The target was an antibiotic biosynthesis monooxygenase from Micromonospora, or possibly one domain of it, and the binder was a 93-residue minibinder.

Target sequence: MDPSLTGTPPVEVIEMSFVQVVEYQTDRPAEMRRLSEEWTREHPSPGPARVTLAEDRDRPGHFVLVAEFDSYEQAMTHSGRPETGEYAERMRQLATGEPRYVNLEVTHRQM

Starting binder, the first baseline: MEEQLEELRREFAELGKELFAQGLFFFYQNVMASLRRLKRLAKKKKKNPKGEEKFRSEVRLVLLALQAFQQNNPGAPEQELRRVMRKLEELLQ

This is the structural model for those sequences.
């Protein structure tokens, strides 16, 4: 099998139209990471296309989860599933204080 | 329109107590965010047709989300959700 047969990207870039950012604090970052890995693995579709966890370099203990979806409709549907609710409750138990949510419509993406 | 949307927000927030008890935190947050957006879009729809289309699109999105939620969560408060959905449908009339 020749890897060069994967081809070039399509003329139109695939658009990730909705991004949800969750800002949170935790004393248990390793547990939060494992939970996120479980969530991504158990919800491959329709779920977020990509999940990124990052710690704020300037504020230790402060983290950002970035979930990318193909559409807001898919994100809404995903969030209403019982499995998603179970993981959301576990996230809330691991977080200190209330997480903050930022809902973003993608206006531009450049790779 | 603003009064109808505020009443709708209050009704869904009351459901939020039950949703949190079931761990449905993300769904609650997403619907509340959409209802806040509807209030902003309602102000814009009086200004131009683009605002009207955005408002109606958001209403339909929330309706679809609530319908899917009911199908996936048979223990959910059915009558309260149907009342919220009926009020959303009225916004499209």
């Amino acid at each position: 099998m020749d890897p060069s047969l994967t081809g070039t990207p399509p003329v139109e870039v695939i658009e990730m139209s909705f991004v949800q950012v969750v800002e949170y604090q935790t004393d248990r970052p390793a547990e939060m990471r494992r939970l996120s890995e479980e969530w991504t693995r158990e919800h491959p579709s329709p779920g977020p296309a990509r999940v990124t966890l990052a710690e704020d370099r300037d504020r230790p203990g402060h983290f950002v989860l970035v979930a990318e979806f193909d559409s807001y409709e898919q994100a809404m549907t995903h969030s209403g599933r019982p499995e998603t609710g179970e993981y959301a409750e576990r996230m809330r138990q691991l977080a200190t204080g209330e997480p903050r949510y930022v809902n973003l419509e993608v206006t531009h993406r450049q790779m | 329109m603003e009064e109808q949307l505020e009443e709708l927000r209050r009704e869904f927030a009351e459901l939020g107590k039950e949703l949190f008890a079931q761990g449905l935190f993300f769904f609650y947050q997403n619907v509340m965010a959409s209802l806040r957006r509807l209030k902003r879009l309602a102000k814009k729809k009086k200004k131009n047709p683009k605002g009207e289309e955005k408002f109606r699109s958001e209403v339909r999105l929330v309706l679809l989300a609530l319908q899917a939620f009911q199908q996936n969560n048979p223990g959910a408060p059915e009558q309260e959700l149907r009342r919220v959905m009926r009020k959303l449908e009225e916004l499209l009339q």

Nothing here was measured: the structures were computed, and the effect of each sequence change was inferred from how a structure prediction model rated the resulting interface.

### Mutant 1: L61T

When L61T was put into the binder, its predicted affinity for the target rose, and the change was carried forward. Residue 61 sits on the binder's helix 3. L61 had packed against the target's Y72, E73 and M76; T61 kept Y72 and E73 but let go of M76. Threonine is smaller and more polar than leucine, which may suit a spot beside a charged glutamate, but the contacts alone do not explain the gain.

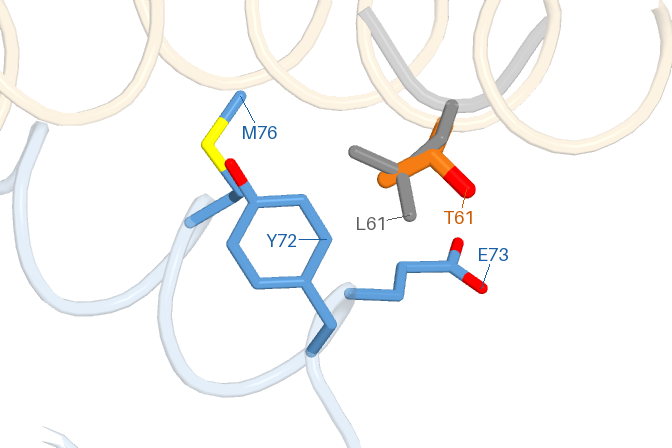
Close-up of L61T, with the old side chain in gray, the new one in orange and the target's Y72, E73 and M76 in blue. Only one of the repeated predictions is pictured each time, with dashes for its possible hydrogen bonds; the text goes by what most predictions agree on, which may be fewer bonds.

### Mutant 2: F27A and A65S

From what the model said, F27A with A65S likely diminished binding by a wide margin, so the baseline stayed as it was. In the baseline, F27 on helix 2 lay against the target's S79 and G80, while A65 on helix 3 touched M76. The model could not place either new side chain with confidence. Alanine has no ring to cover S79 and G80, which probably hurt, though the two changes were not tested apart.

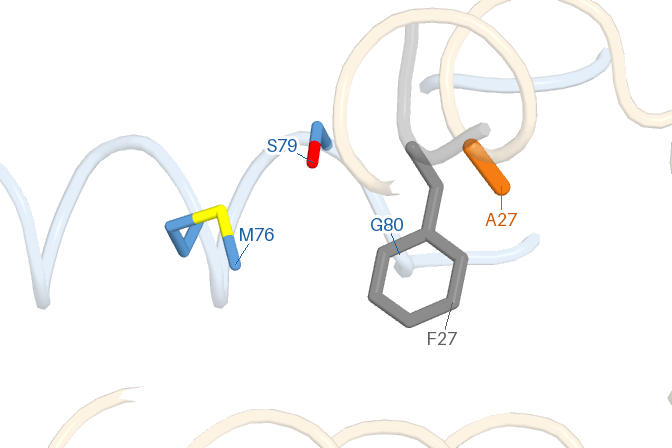
Close-up of F27A, laid onto the earlier design's pose, with the target's M76, S79 and G80.

### Mutant 3: F26S and F69L

The affinity conferred by F26S and F69L was predicted to trail that of the baseline, which was kept. F26 on helix 2 had packed against the target's S79, A88, M91 and Y101, and F69 on helix 3 had covered G80. Neither replacement settled into a trustworthy position. Both changes removed an aromatic ring, and serine is also small and polar, so lost hydrophobic cover is a likely reason. How much each change cost is unknown.

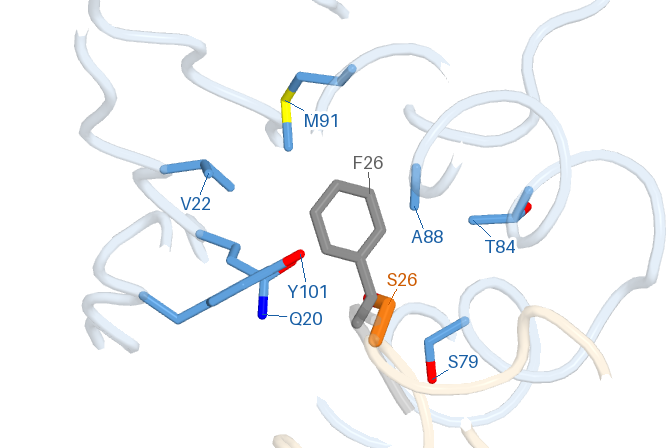
Close-up of F26S, with the target's Q20, V22, S79, T84, A88, M91 and Y101.

### Mutant 4: N30Y and N72W

The variant with N30Y and N72W was predicted to bind the target more tightly than the baseline, and it became the new one. On helix 2, N30 had hydrogen-bonded to the target's Q20 and S79, made a backbone hydrogen bond to Y72 and packed on M76. Y30 gave up the bond to S79, kept those to Q20 and Y72, and spread over F18, Q20, Y72, A75, M76, S79 and N103. Near the end of helix 3, N72 had only grazed G80, R81 and P82; W72 packed on all three and on T77. Elsewhere, T61 regained M76 and the binder's N73 lost P82. The larger aromatic surfaces probably helped, but the pair arrived together and neither can claim the gain.

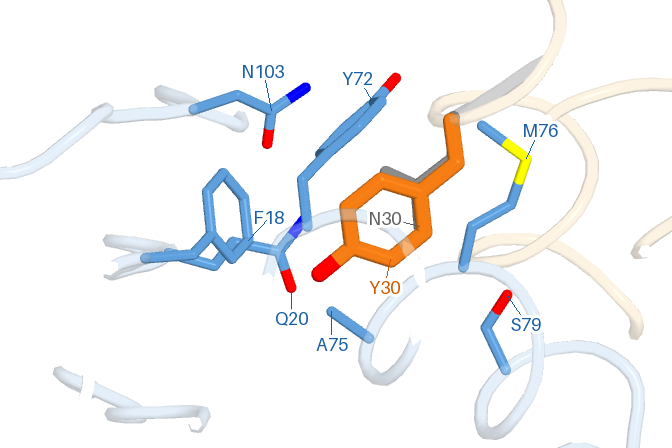
Close-up of N30Y, with the target's F18, Q20, Y72, A75, M76, S79 and N103.

### Mutant 5: A33Q

The A33Q variant's affinity for the target was estimated to be far lower than that of the baseline, which was retained. A33, on helix 2, made only light contact with the target's Y72 and N103. The model gave no dependable placement for Q33. Glutamine is much bulkier than alanine, so crowding is a plausible cause.

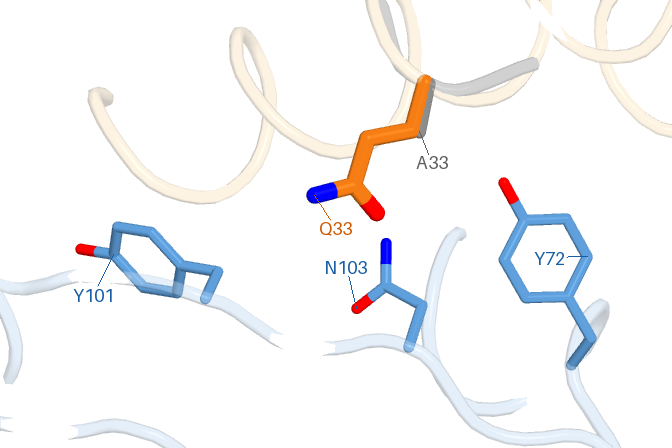
Close-up of A33Q, laid onto the earlier design's pose, with the target's Y72, Y101 and N103.

### Mutant 6: R37Q and L64M

When R37Q and L64M were put into the binder together, predicted affinity for the target fell sharply, and the baseline was unchanged. R37 on helix 2 had bridged to the target's E105 in the starting design, but held no steady contact in this baseline. L64 on helix 3 only brushed E73. Neither new side chain was placed reliably. With so little contact to lose at either position, the contacts do not account for so large a drop.

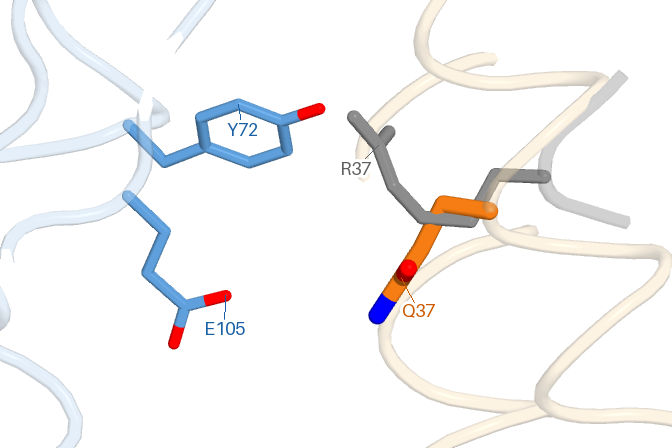
Close-up of R37Q, with the target's Y72 and E105.

### Mutant 7: F20M and F69L

From what the model said, F20M with F69L likely diminished binding greatly, and the baseline stood. F20, on helix 1, had packed against the target's R92, and F69 against G80. Both replacements were left without a confident position. Each change swapped a flat ring for a flexible aliphatic chain, which may have covered those residues poorly. The two effects cannot be separated.

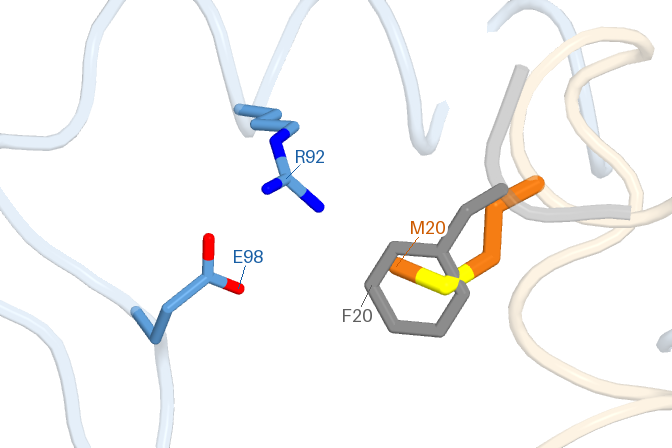
Close-up of F20M, laid onto the earlier design's pose, with the target's R92 and E98.

### Mutant 8: F25Q and A65T

The affinity conferred by F25Q and A65T was predicted to trail that of the baseline by a long way, so neither was carried forward. F25 on helix 2 had packed on the target's A88 and R92, and A65 on helix 3 had lain against M76. The model was unsure where Q25 and T65 would go. Glutamine is polar and lacks a ring, which probably made it a poor stand-in for F25, while T65 added bulk beside M76. Their shares of the loss remain unknown.

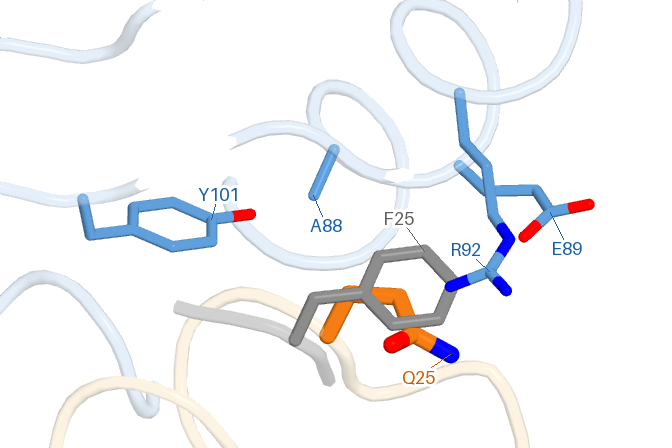
Close-up of F25Q, laid onto the earlier design's pose, with the target's A88, E89, R92 and Y101.

### Mutant 9: S57R

The S57R variant was predicted to bind the target about as well as the baseline, which was not replaced. S57, on helix 3, had no steady contact with the target, and R57 did little more than graze I14. With almost nothing gained or lost at the interface, a flat result was unsurprising.

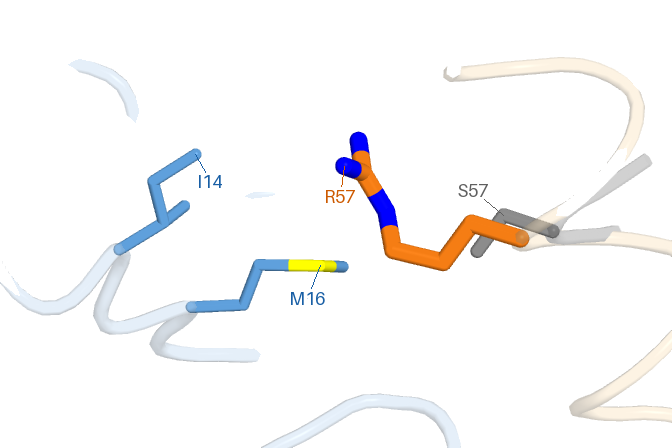
Close-up of S57R, with the target's I14 and M16.

### Mutant 10: L24P and S34G

The predicted affinity of the variant with L24P and S34G was much lower than that of the baseline, which was kept. Both residues lie on helix 2. L24 barely reached the target's G85, and S34 hydrogen-bonded to Y72. Neither new residue was modelled with confidence. Proline and glycine both tend to weaken helices, so damage to helix 2 is a likelier explanation than the loss of one hydrogen bond. The pair was not split.

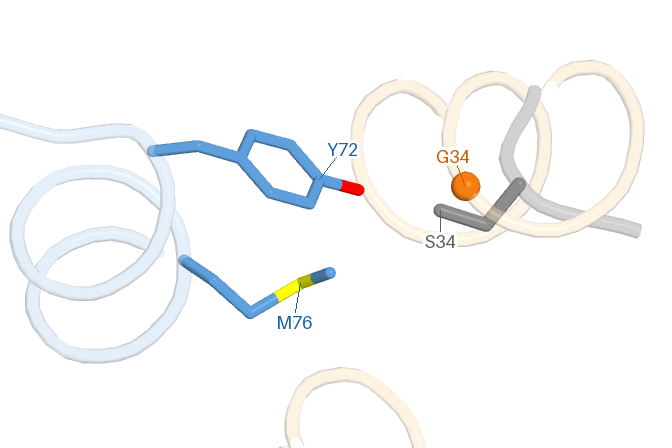
Close-up of S34G, with the target's Y72 and M76.

### Mutant 11: F69H

When F69H was put into the binder, predicted affinity for the target fell steeply, and the baseline remained. F69, on helix 3, had packed on the target's G80; H69 had no reliable position. This change stood alone, so the loss belongs to position 69. Histidine keeps an aromatic ring but is smaller and more polar than phenylalanine, which suggests that a ring by itself was not enough here.

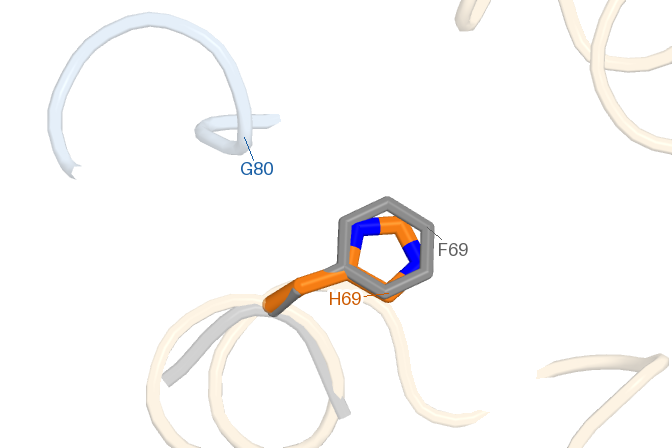
Close-up of F69H, laid onto the earlier design's pose, with the target's G80.

### Mutant 12: Y30N and W72Y

From what the model said, Y30N with W72Y likely diminished binding, and the baseline kept Y30 and W72. N30 regained a hydrogen bond to the target's S79 and kept the one to Q20, but its packing shrank to M76 and the backbone bond to Y72 went. Y72 of the binder packed only on R81, where W72 had also covered T77, G80 and P82. Small gains appeared elsewhere: F25 reached Y101, T61 touched Y72 and A68 met T77. They did not make up the difference. Less surface covered by smaller side chains is the probable reason, with the blame unassigned.

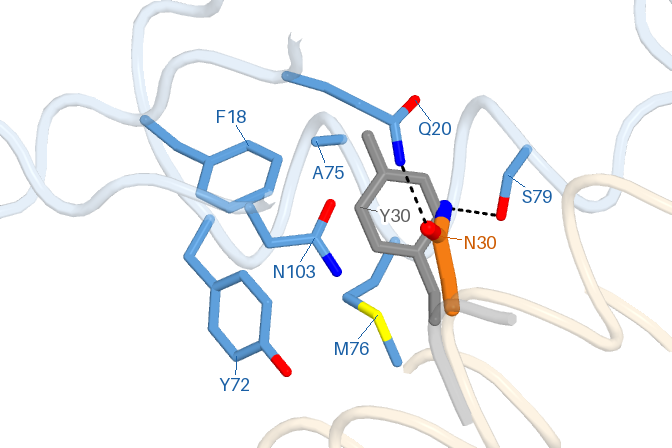
Close-up of Y30N, with the target's F18, Q20, Y72, A75, M76, S79 and N103.

### Mutant 13: L24S

The affinity conferred by L24S was predicted to exceed that of the baseline, and the change was carried forward. At the start of helix 2, S24 grazed the target's G85 just as L24 had. The only other difference was that F25 no longer packed on A88. Nothing in these contacts explains the improvement.

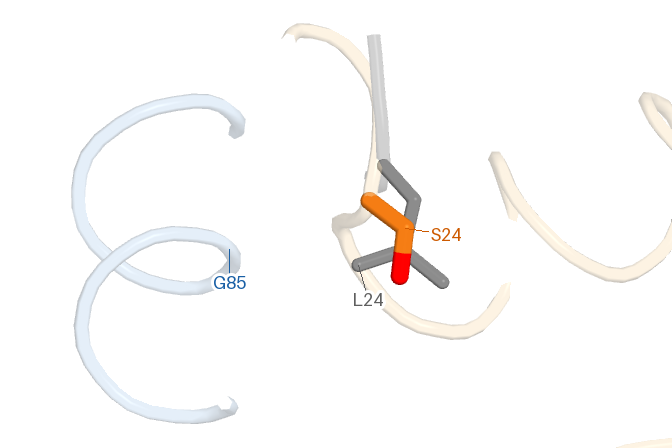
Close-up of L24S, with the target's G85.

### Mutant 14: A33L

The A33L variant was predicted to bind the target far less tightly than the baseline, so A33 stayed. A33 had only skimmed the target's Y72 and N103, whereas L33 packed properly on N103. The extra contact did not pay. Leucine, like the glutamine tried here before, is much larger than alanine, and that bulk probably cost more than it gave.

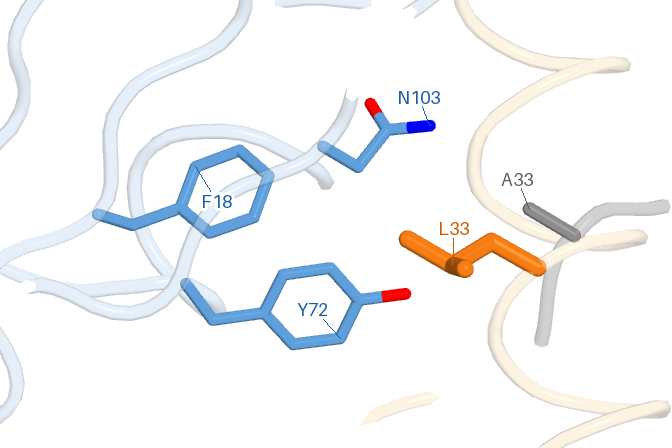
Close-up of A33L, with the target's F18, Y72 and N103.

### Mutant 15: S34A and R37Y

The affinity of the variant with S34A and R37Y was estimated to be far lower than that of the baseline, which was left alone. S34 had hydrogen-bonded to the target's Y72; A34 only skimmed Y72 and M76. R37 had no steady contact, while Y37 hydrogen-bonded to E105. Around them, the binder's F26 packed on T84, K54 formed a salt bridge with E105 and E58 hydrogen-bonded to Y72, while Y30 lost its backbone bond to Y72. Alanine cannot replace the serine's side-chain hydrogen bond, but with so many contacts gained, the size of the loss is not explained.

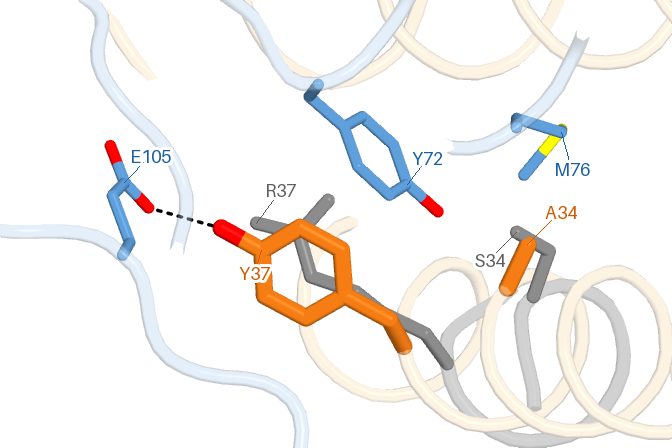
Close-up of S34A and R37Y, with the target's Y72, M76 and E105.

### Mutant 16: Y30N and L64T

When Y30N and L64T were put into the binder, predicted affinity for the target fell, and the baseline held. N30 again bonded to the target's Q20 and S79 and packed on M76, giving up Y30's wider packing and its backbone bond to Y72. L64 had only brushed E73, and T64 had no steady contact. The smaller surface at position 30 may have mattered, but L64T came with it.

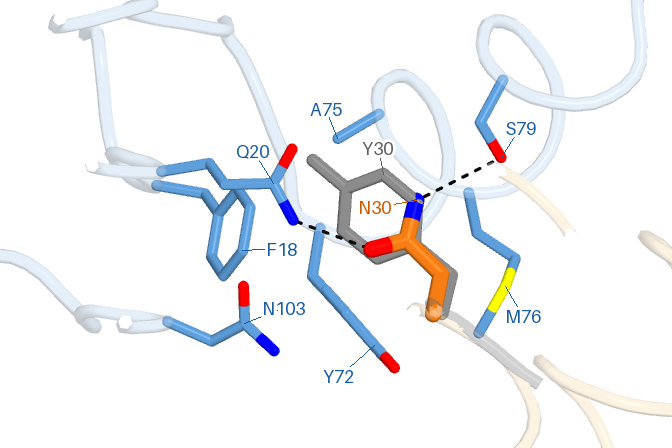
Close-up of Y30N, with the target's F18, Q20, Y72, A75, M76, S79 and N103.

### Mutant 17: F26Y and Y30N

From what the model said, F26Y with Y30N likely enhanced binding, and the pair became the new baseline. F26 had packed on the target's Y87, A88, M91 and Y101. Y26 kept A88 and Y101, added Q20, S79 and T84, and hydrogen-bonded to Q20. N30 retained a bond to Q20 but packed only on S79. F25 returned to A88, R37 formed a salt bridge with E105, and E58 hydrogen-bonded to Y72, while S34 lost its bond there. Tyrosine offers both a ring and a polar group, which may suit this mixed surface, though the two changes were never separated.

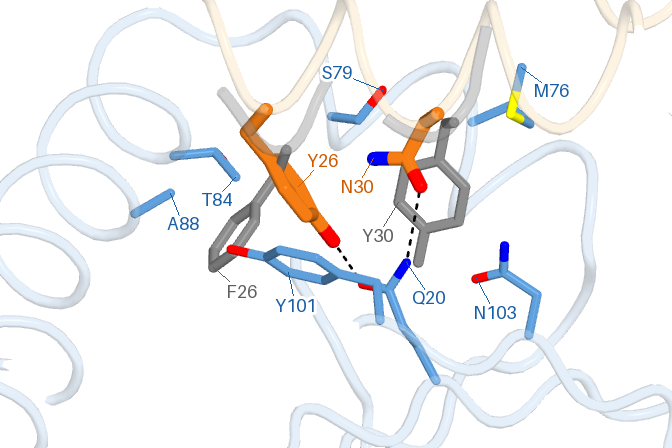
Close-up of Y30N and F26Y, with the target's Q20, M76, S79, T84, A88, Y101 and N103.

### Mutant 18: R37Y

The affinity conferred by R37Y was predicted to trail that of the baseline, which kept R37. The salt bridge from R37 to the target's E105 gave way to a hydrogen bond from Y37. N30 also packed on M76, S34 bonded to Y72 and K54 formed a salt bridge with E105, yet these gains did not compensate. Tyrosine lacks arginine's positive charge, a likely drawback opposite a glutamate.

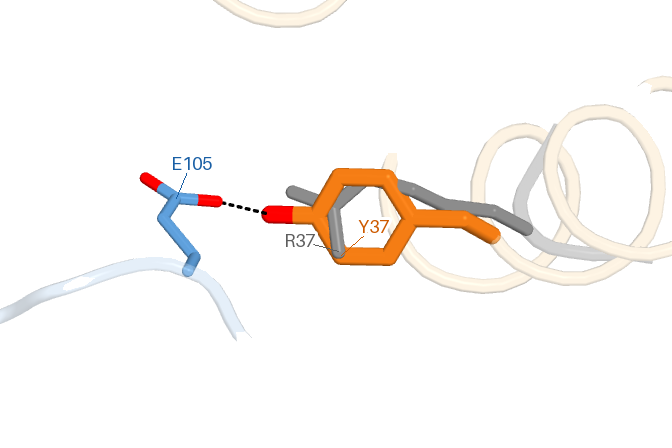
Close-up of R37Y, with the target's E105.

### The final design

The best design overall was the baseline set by F26Y with Y30N. Relative to the start it carried L24S, F26Y, L61T and N72W, with N30 back in its original form, and its affinity was predicted to be far higher.

Final binder: MEEQLEELRREFAELGKELFAQGSFYFYQNVMASLRRLKRLAKKKKKNPKGEEKFRSEVRTVLLALQAFQQWNPGAPEQELRRVMRKLEELLQ

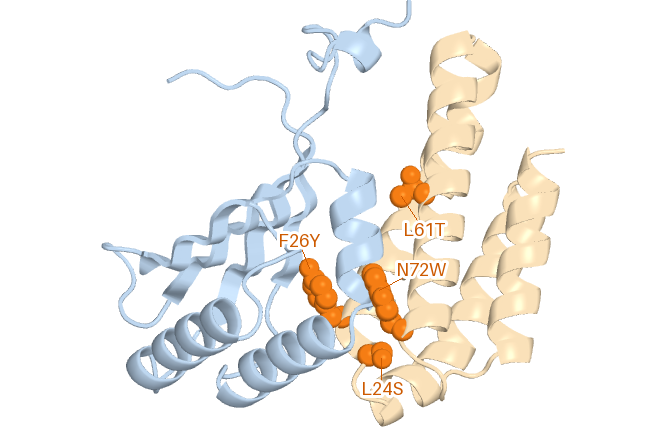
The whole final complex, with the target in pale blue, the binder in pale orange and the side chains that differ from the start as orange spheres.

### What this target wants from a binder

The predictions favored a row of aromatic side chains along helix 2. F25 lay against the target's A88, E89, R92 and Y101, and F27 against S79 and G80. Polar or small replacements at these positions went with large predicted losses, always alongside a second change. Position 26 seemed to want a ring with a polar group: tyrosine appeared in a favored pair, serine in a disfavored one.

On helix 3, F69 over G80 was the clearest requirement, since histidine alone was predicted to be very costly and leucine appeared only in weakened pairs. W72, covering T77, G80, R81 and P82, was favored on arrival and its replacement by tyrosine was not, though position 30 changed both times. T61 beside Y72, E73 and M76 was favored on its own. A65 is best left small, with the caution that its larger replacements always came with the loss of a helix 2 phenylalanine.

Position 33 called for alanine, as both larger side chains were predicted to do great harm. Position 37 favored a positive charge facing E105; tyrosine alone was predicted to be worse. Position 30 depended on its surroundings: tyrosine came in with W72, and asparagine was favored only when Y26 arrived with it.

Serine at position 24 was favored for reasons the contacts do not show, and proline there, paired with S34G, was not. The evidence at S34, L64 and F20 is tied to paired changes, so keeping them is the cautious choice. S57 looked free to vary, at least to arginine. Above all, the predictions advise against trimming the aromatic surface, crowding A33 or giving up the charge at R37, and they warn that an added contact does not by itself promise a better binder.